# Fitting a helical minibinder to a DUF4440 domain

The surface covered by this binder was mostly β-strand, with hydrophobic side chains lying among charged ones. It belonged to a DUF4440 domain-containing protein from Cytophagia. All structures and binding effects described here were computed, and none is an experimental finding.

Target sequence: MRIVYFLSALLLCHSALAQNNEQEAINKDVWNNFMQAYQDLDASLFNQIHTDDVMRLTLDNKRLLVGQDYKDRNLENFNRWNSQRLQQRIEFSFYDRIQKGNAAYEVGIYKLTRYQGGKARSFYGKFNVVLRKIKGIWKIQMDSDTNPNDSIGESDFQKGKILEY

Starting binder, 74 residues: DIEKLIKELEELIKKFKKENPKESKTFPKILSAIHEIWYAAIESGDEELVEKVTKEMLKIFIMLKDRFDKAKKQ

Backbone model:
Amino acid sequence: MRIVYFLSALLLCHSALAQNNEQEAINKDVWNNFMQAYQDLDASLFNQIHTDDVMRLTLDNKRLLVGQDYKDRNLENFNRWNSQRLQQRIEFSFYDRIQKGNAAYEVGIYKLTRYQGGKARSFYGKFNVVLRKIKGIWKIQMDSDTNPNDSIGESDFQKGKILEY
Amino acid sequence: DIEKLIKELEELIKKFKKENPKESKTFPKILSAIHEIWYAAIESGDEELVEKVTKEMLKIFIMLKDRFDKAKKQ
Repeated sequence: MRIVYFLSALLLCHSALAQNNEQEAINKDVWNNFMQAYQDLDASLFNQIHTDDVMRLTLDNKRLLVGQDYKDRNLENFNRWNSQRLQQRIEFSFYDRIQKGNAAYEVGIYKLTRYQGGKARSFYGKFNVVLRKIKGIWKIQMDSDTNPNDSIGESDFQKGKILEY
Repeated sequence: DIEKLIKELEELIKKFKKENPKESKTFPKILSAIHEIWYAAIESGDEELVEKVTKEMLKIFIMLKDRFDKAKKQ
């Protein structure tokens, strides 16, 4: 092994470890808290994982909510779900996870399961999320999703890399 | 053609910002993040990822512009 090859292998190893650490940081800061907030119906935790000027786009309804307007809607929804004693769980399957410096772009399928009368019903969508690292903490800067004509389902969810909670 | 798609996205965003300055306050942060992601894709030689990200962002901003244009007609 030449010295140049050894140094190149060492640099590749450190780069792979650095990317894995940032993906784990995104999991901890954003996705684990997202799943926890949805399960616990915790609007404060859910709003915390978003930037102050987050953009939320529900493409099927052509709806845009920005910043506090989105966070106010989240409080209303989570409060309603609490009053209904809603039991739910959200899960994520990733197709693409790209991170550079303080920016990330992640694409995947969500699976939202709601339980009623001992039965479960799942809802799916394709998400595209832009994330920013702010003061050392990853946050959602943009969240868009779609499930056109209910064309996205369990088989699409199973194709990605499912995040273990 | 990836360069053409990027130009289309940038022109659409520029026009939207001019017409809707309050609603586009977050756009510089989104664009900055997308630019960093394009760099990552180019560095890895993944031109398909650049095209995919750009096409998805185009769909998003086309729908945004359409929504806001229709709201102004009312």

The binder initially laid its second and third helices across the target's M55, L57, Y105 and M142, and formed salt bridges with the target's D53, K62, D96, K100 and K126. Each variant was built on, and compared with, the best design so far, called the working design. Edits always refer to binder residues.

## E36->H/V53->L

With E36->H/V53->L, the modelled interface deteriorated. In helix 2, E36 had rested against target A103, while V53 in helix 3 had met target Y105. The variant could not be placed reliably on the target, so its contacts offered no explanation. The starting binder remained the working design.

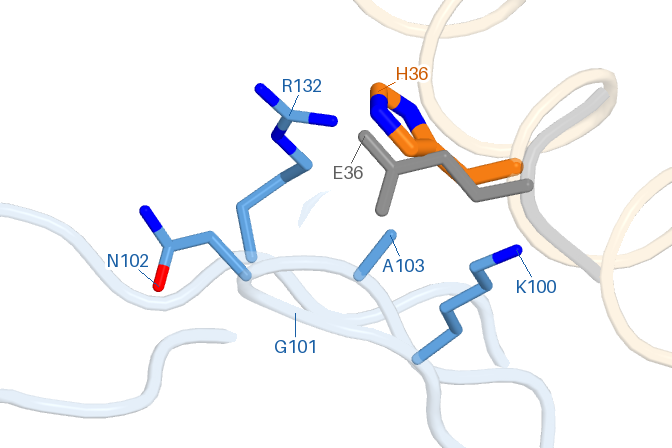
E36->H near target K100, A103 and R132, with the old side chain gray, the new one orange and target residues blue. Here and below, any dashes link polar atoms that lie close in one sampled model; the text counts only contacts that most of the models share.

## E43->P/V53->F/R67->D

The predicted effect of E43->P/V53->F/R67->D was negative. E43 had formed a salt bridge with target K100, V53 had touched target Y105, and R67 had hydrogen-bonded to the backbone of target K62. Proline cannot form that bridge, phenylalanine needs more room than valine, and aspartate lacks arginine's hydrogen-bond donors. No dependable pose emerged to distinguish these possible causes.

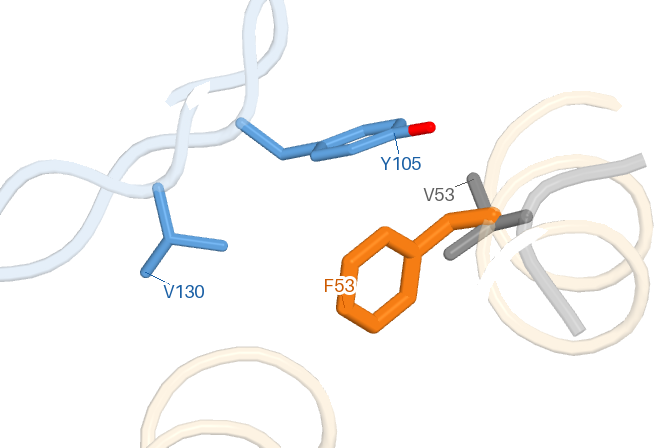
V53->F beside target Y105 and V130.

## K29->Q/F68->L

K29->Q/F68->L made the modelled interface deteriorate. K29 in helix 2 had paired with target D53, and F68 in helix 3 had leaned on target L64. Losing the charge or the ring may have mattered, but the binder's placement was too uncertain to tell.

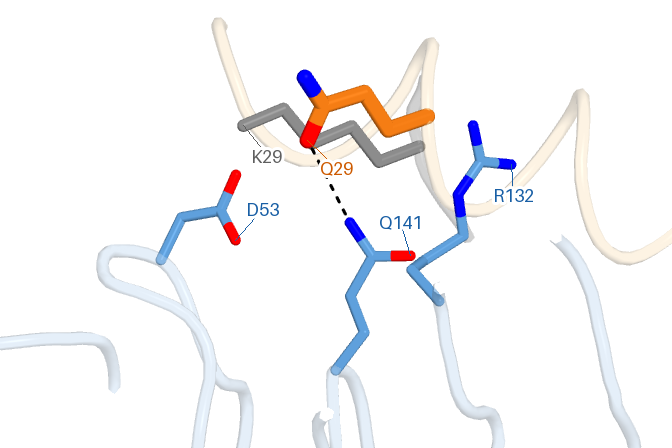
K29->Q near target D53, R132 and Q141.

## I30->V/E56->D

The modelled interface improved with I30->V/E56->D, and this became the working design. Both side chains lost a carbon. V30 still reached target M55 and M142, while D56 kept the salt bridge to target K126 and added a hydrogen bond to target N128. Binder M57 also gained target Y105, and E36 paired with target R132, although R67 lost its backbone hydrogen bond. Smaller side chains may have let the helices settle more snugly.

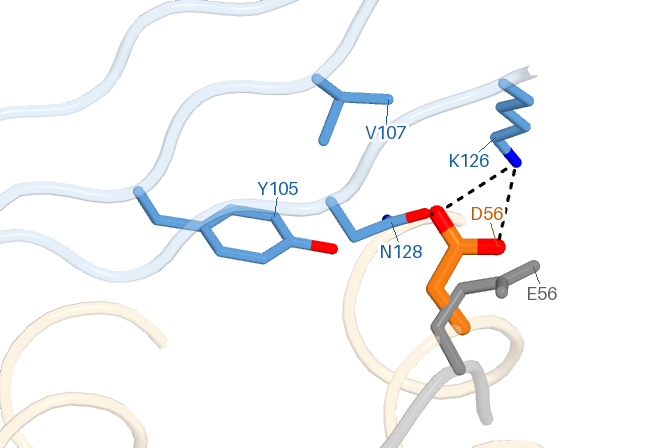
E56->D among target Y105, V107, K126 and N128.

## S32->Y/R67->H

For S32->Y/R67->H, the predicted effect was negative. S32 in helix 2 had grazed target R132, and the larger tyrosine found no lasting partner. H67 touched target L64, as the arginine had. Elsewhere, binder K22 lost its salt bridge to target D69, T26 lost its hydrogen bond to the backbone of target D53, and K29 approached the like-charged target R132. These indirect changes may explain the setback.

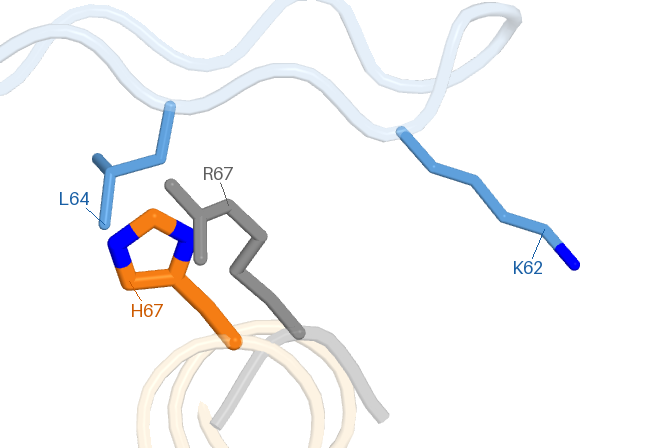
R67->H beside target K62 and L64.

## M63->V/D69->E

M63->V/D69->E had a positive predicted effect, and both helix 3 edits were carried forward. The compact valine kept methionine's contacts with target L59 and K62 but no longer reached target L57. Binder position 69 had no steady partner before or after. Binder I60 gained target N128, while E36 lost its bridge to target R132. This exchange did not clearly account for the gain.

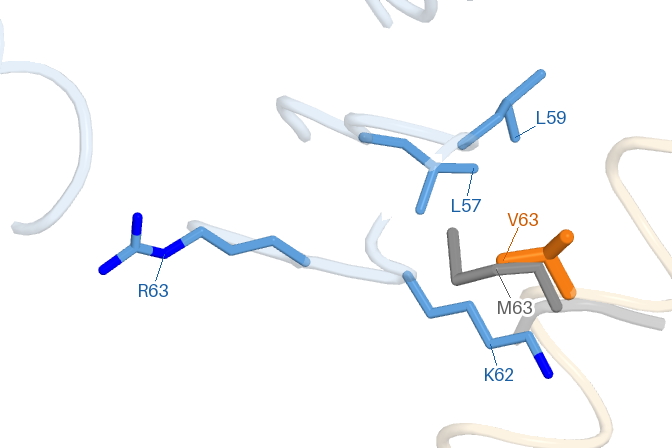
M63->V near target L57, L59, K62 and R63.

## T26->R/L64->W

The modelled interface deteriorated sharply with T26->R/L64->W. T26 in helix 2 had touched target M55 and hydrogen-bonded to target Q141 and the D53 backbone, whereas arginine only brushed D53. In helix 3, W64 met target M55 instead of L57. Binder K22 also lost target V66 and D69. Either large side chain could have disturbed this end of the interface.

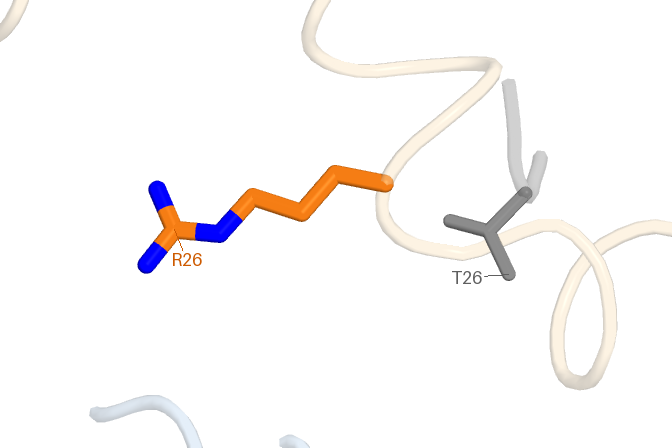
T26->R, with the old binder laid onto the new pose and no target residue close enough to draw.

## F27->I/A33->L

F27->I/A33->L improved the modelled interface and gave the next working design. Both edits lay in helix 2. I27 preserved phenylalanine's contact with target M55. A33 had hardly reached target A103, V130 and R132, but leucine sat firmly against these and target Q141. Filling that space with a hydrophobic side chain was the likeliest benefit, though it was not tested apart from F27->I.

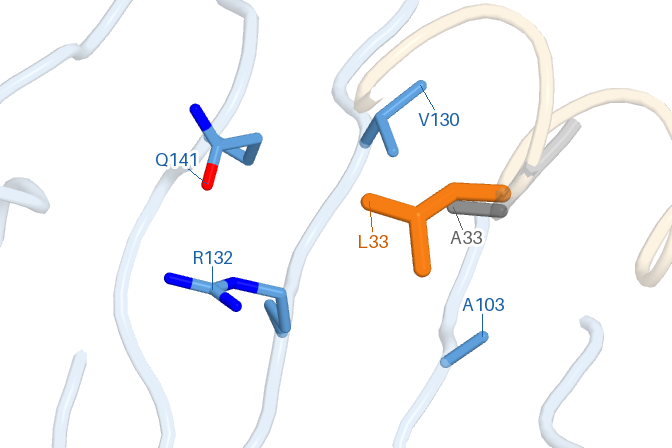
A33->L among target A103, V130, R132 and Q141.

## K15->E/K59->P/A71->L

The predicted effect of K15->E/K59->P/A71->L was positive, and all three edits were kept. Position 15 in helix 1 and position 71 in helix 3 had no steady contact before or after, and P59 only skimmed target L59. Binder R67 regained its hydrogen bond to the target K62 backbone, and E23 regained target V66. Proline usually disrupts a helix and may have adjusted the path of helix 3, but the contacts did not establish a cause.

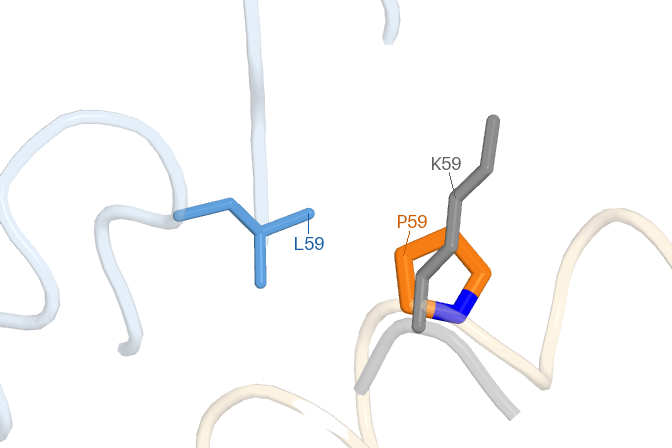
K59->P next to target L59.

## E48->K/L64->F/D66->E

E48->K/L64->F/D66->E, all in helix 3, had a strongly negative predicted effect. Position 48 stayed clear of the target, and E66 preserved the salt bridge to target K62. Binder L64 had touched both target M55 and L57, while phenylalanine kept only M55. Binder V63 moved from target L59 to L57, and R67 lost its backbone hydrogen bond, suggesting that the helix had shifted.

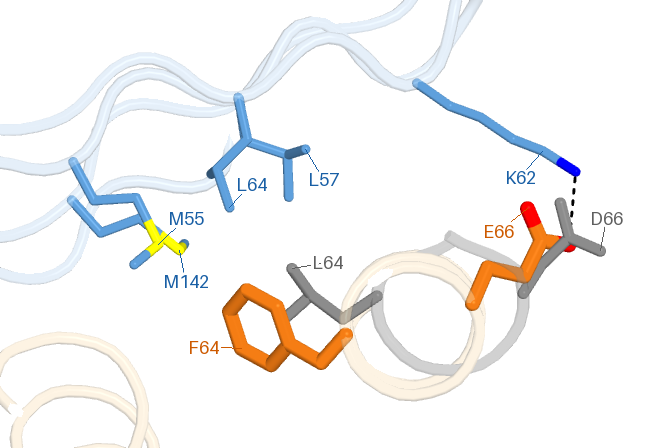
L64->F and D66->E near target M55, L57, K62 and M142.

## H35->I/W38->A

With H35->I/W38->A, the modelled interface deteriorated greatly. Neither original helix 2 residue had a steady target contact. The binder now adopted a different pose, with I35 against target Y105 and M142 and A38 faintly touching target Y105 and V130. The original residues may have supported the binder's fold, or the new hydrophobic patch may have invited a poorer orientation.

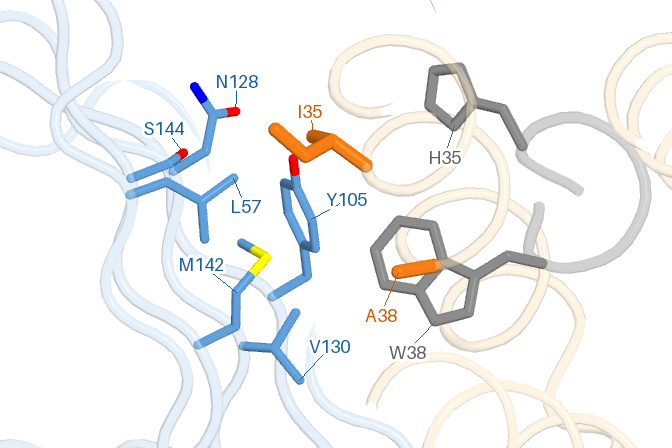
H35->I and W38->A near target Y105, V130 and M142, with the old binder laid onto the new pose.

## L64->F/R67->Y

The predicted effect of L64->F/R67->Y was strongly negative. Here F64 retained both target M55 and L57. Y67 still met target L64 but lacked arginine's hydrogen bond to the target K62 backbone. Losing target L57 therefore could not be a general explanation for phenylalanine's results, and the shape of the ring may have mattered more.

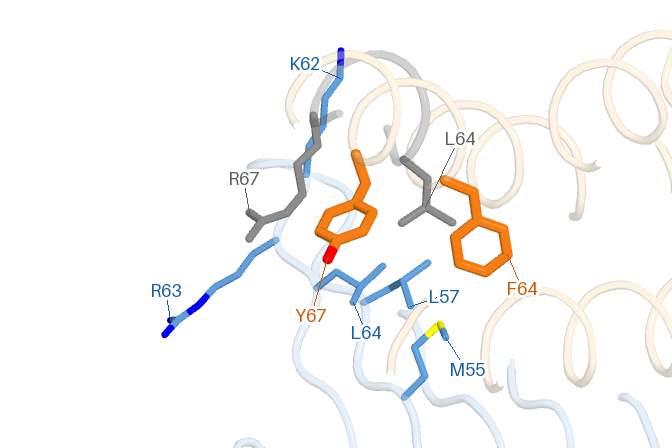
L64->F and R67->Y beside target M55, L57, K62 and L64.

## L64->F/D66->E

L64->F/D66->E caused a large deterioration of the modelled interface, showing that the earlier loss had not required E48->K. E66 again paired with target K62, F64 lost target L57, and binder K22 and E23 left target V66. Every variant with an aromatic residue at binder position 64 had fared much worse in the model. This pointed to a poor fit for rings, although each came with another edit.

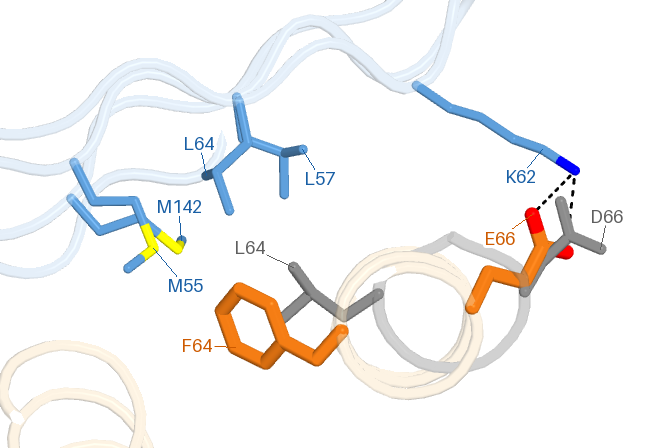
L64->F and D66->E with target M55, L57, K62 and M142.

## I34->M/E47->V

The modelled interface deteriorated under I34->M/E47->V. Methionine in helix 2 made fuller contact with target V130 than isoleucine had, and position 47 in helix 3 remained without a partner. However, binder L33 lost target A103 and R67 lost its backbone hydrogen bond. A closer contact at one position may have come at the expense of others.

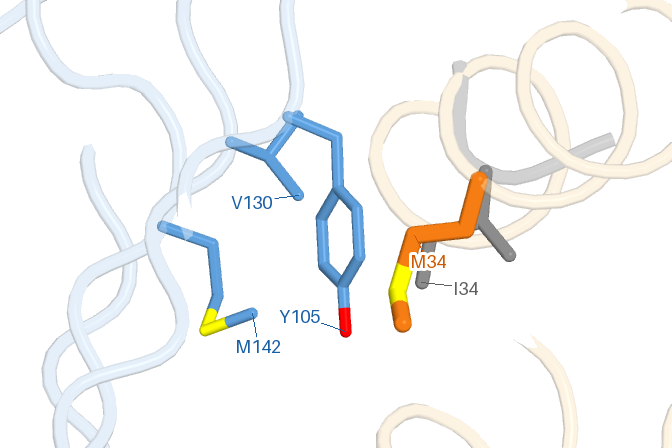
I34->M near target Y105, V130 and M142.

## E36->I/L49->E

For E36->I/L49->E, the predicted effect was negative. E36 had only grazed target A103, while isoleucine lay against both A103 and K100. In helix 3, however, L49 had covered target I98. Glutamate gave up that hydrophobic contact and brought a negative charge close to target D96, which probably outweighed any gain at position 36.

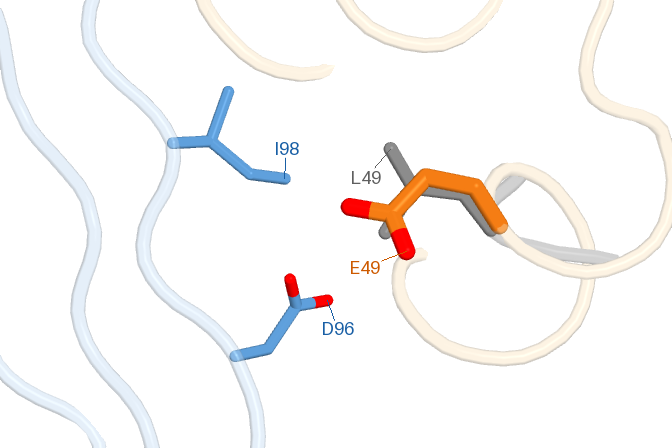
L49->E beside target D96 and I98.

## K22->L/K52->R

K22->L/K52->R led the modelled interface to deteriorate. K22 in helix 2 had touched target V66 and paired with target D69, while K52 in helix 3 had paired with target D96. The pose changed, leaving L22 against target K62 and R52 without a steady partner. These salt bridges may have helped orient the binder, and keeping the charge at position 52 did not preserve its pairing.

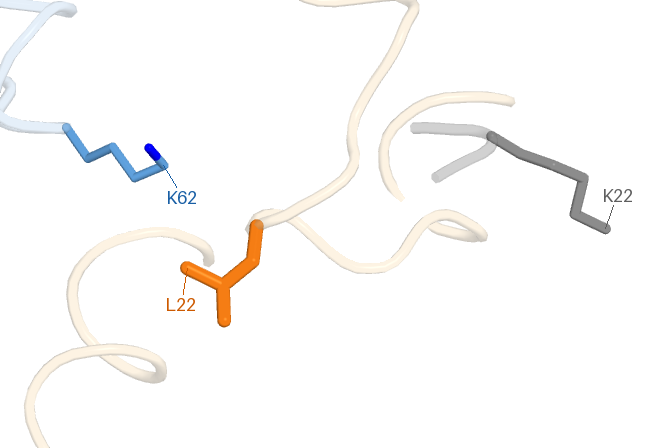
K22->L near target K62, with the old binder laid onto the new pose.

## L33->I/K52->S

L33->I/K52->S left the modelled interface essentially unchanged, and the working design was retained. I33 kept target V130 and R132 but lost A103 and Q141. S52 replaced the salt bridge to target D96 with a hydrogen bond. Both positions seemed to allow some latitude, although opposing effects could have cancelled.

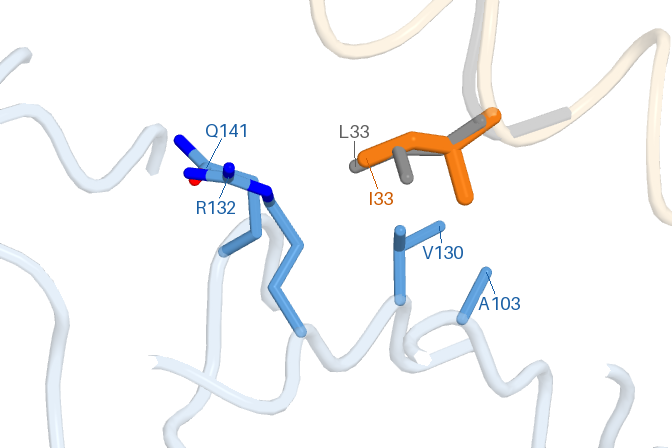
L33->I among target A103, V130, R132 and Q141.

## K29->A/F68->L

The predicted effect of K29->A/F68->L was negative. Alanine removed the repulsion between K29 and target R132, but also the salt bridge to target D53. L68 failed to maintain phenylalanine's contact with target L64, and binder D66 lost its bridge to target K62. This echoed K29->Q/F68->L, but since both positions changed each time, neither could be blamed alone.

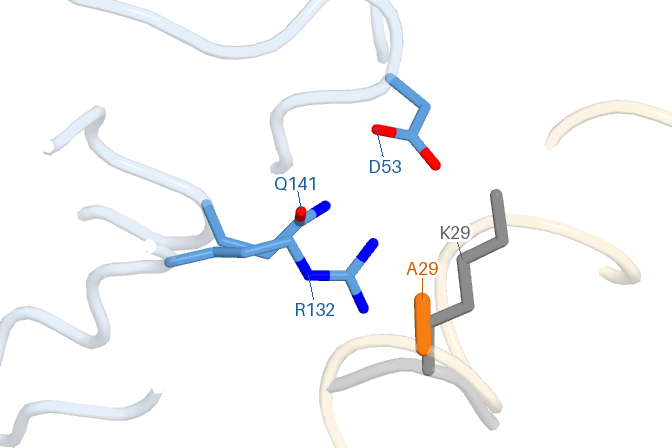
K29->A near target D53, R132 and Q141.

## The resulting design

The best design overall came from K15->E/K59->P/A71->L, added to I30->V/E56->D, M63->V/D69->E and F27->I/A33->L. Its interface was confidently modelled and was predicted to be far better than the starting one.

Final binder: DIEKLIKELEELIKEFKKENPKESKTIPKVLSLIHEIWYAAIESGDEELVEKVTKDMLPIFIVLKDRFEKLKKQ

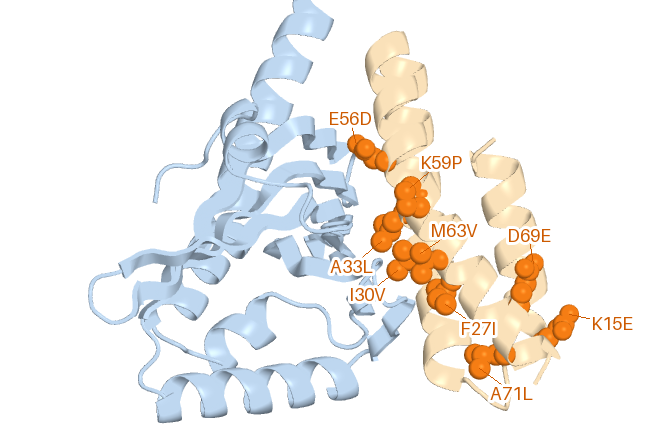
The final complex, with the target pale blue, the binder pale orange and side chains that differ from the start shown as orange spheres.

## What the target wanted from a binder

The predictions favored aliphatic side chains over the hydrophobic strands. In helix 2, binder I27 and V30 covered target M55, leucine or isoleucine at position 33 met target V130, and I37 lay on target I98 and Y105. In helix 3, L49 covered target I98, V53 and M57 met target Y105, I60 met target M142, and V63 met target L59. Binder L64 fitted against target M55 and L57, with F68 on target L64.

Around this core, the predictions favored complementary polar groups. Binder K22 and K29 paired with target D69 and D53, while binder E43, D56 and D66 paired with target K100, K126 and K62. Lysine or serine at position 52 engaged target D96, and R67 bonded to the target K62 backbone.

The predictions disfavored variants with a ring at binder position 64, arginine at 26, a larger residue at 53, an acid at 49, or the combined loss of K29 and F68. They also favored retaining H35 and W38, although neither made steady contact with the target. Because edits always came in groups, these preferences for individual positions remained inferences.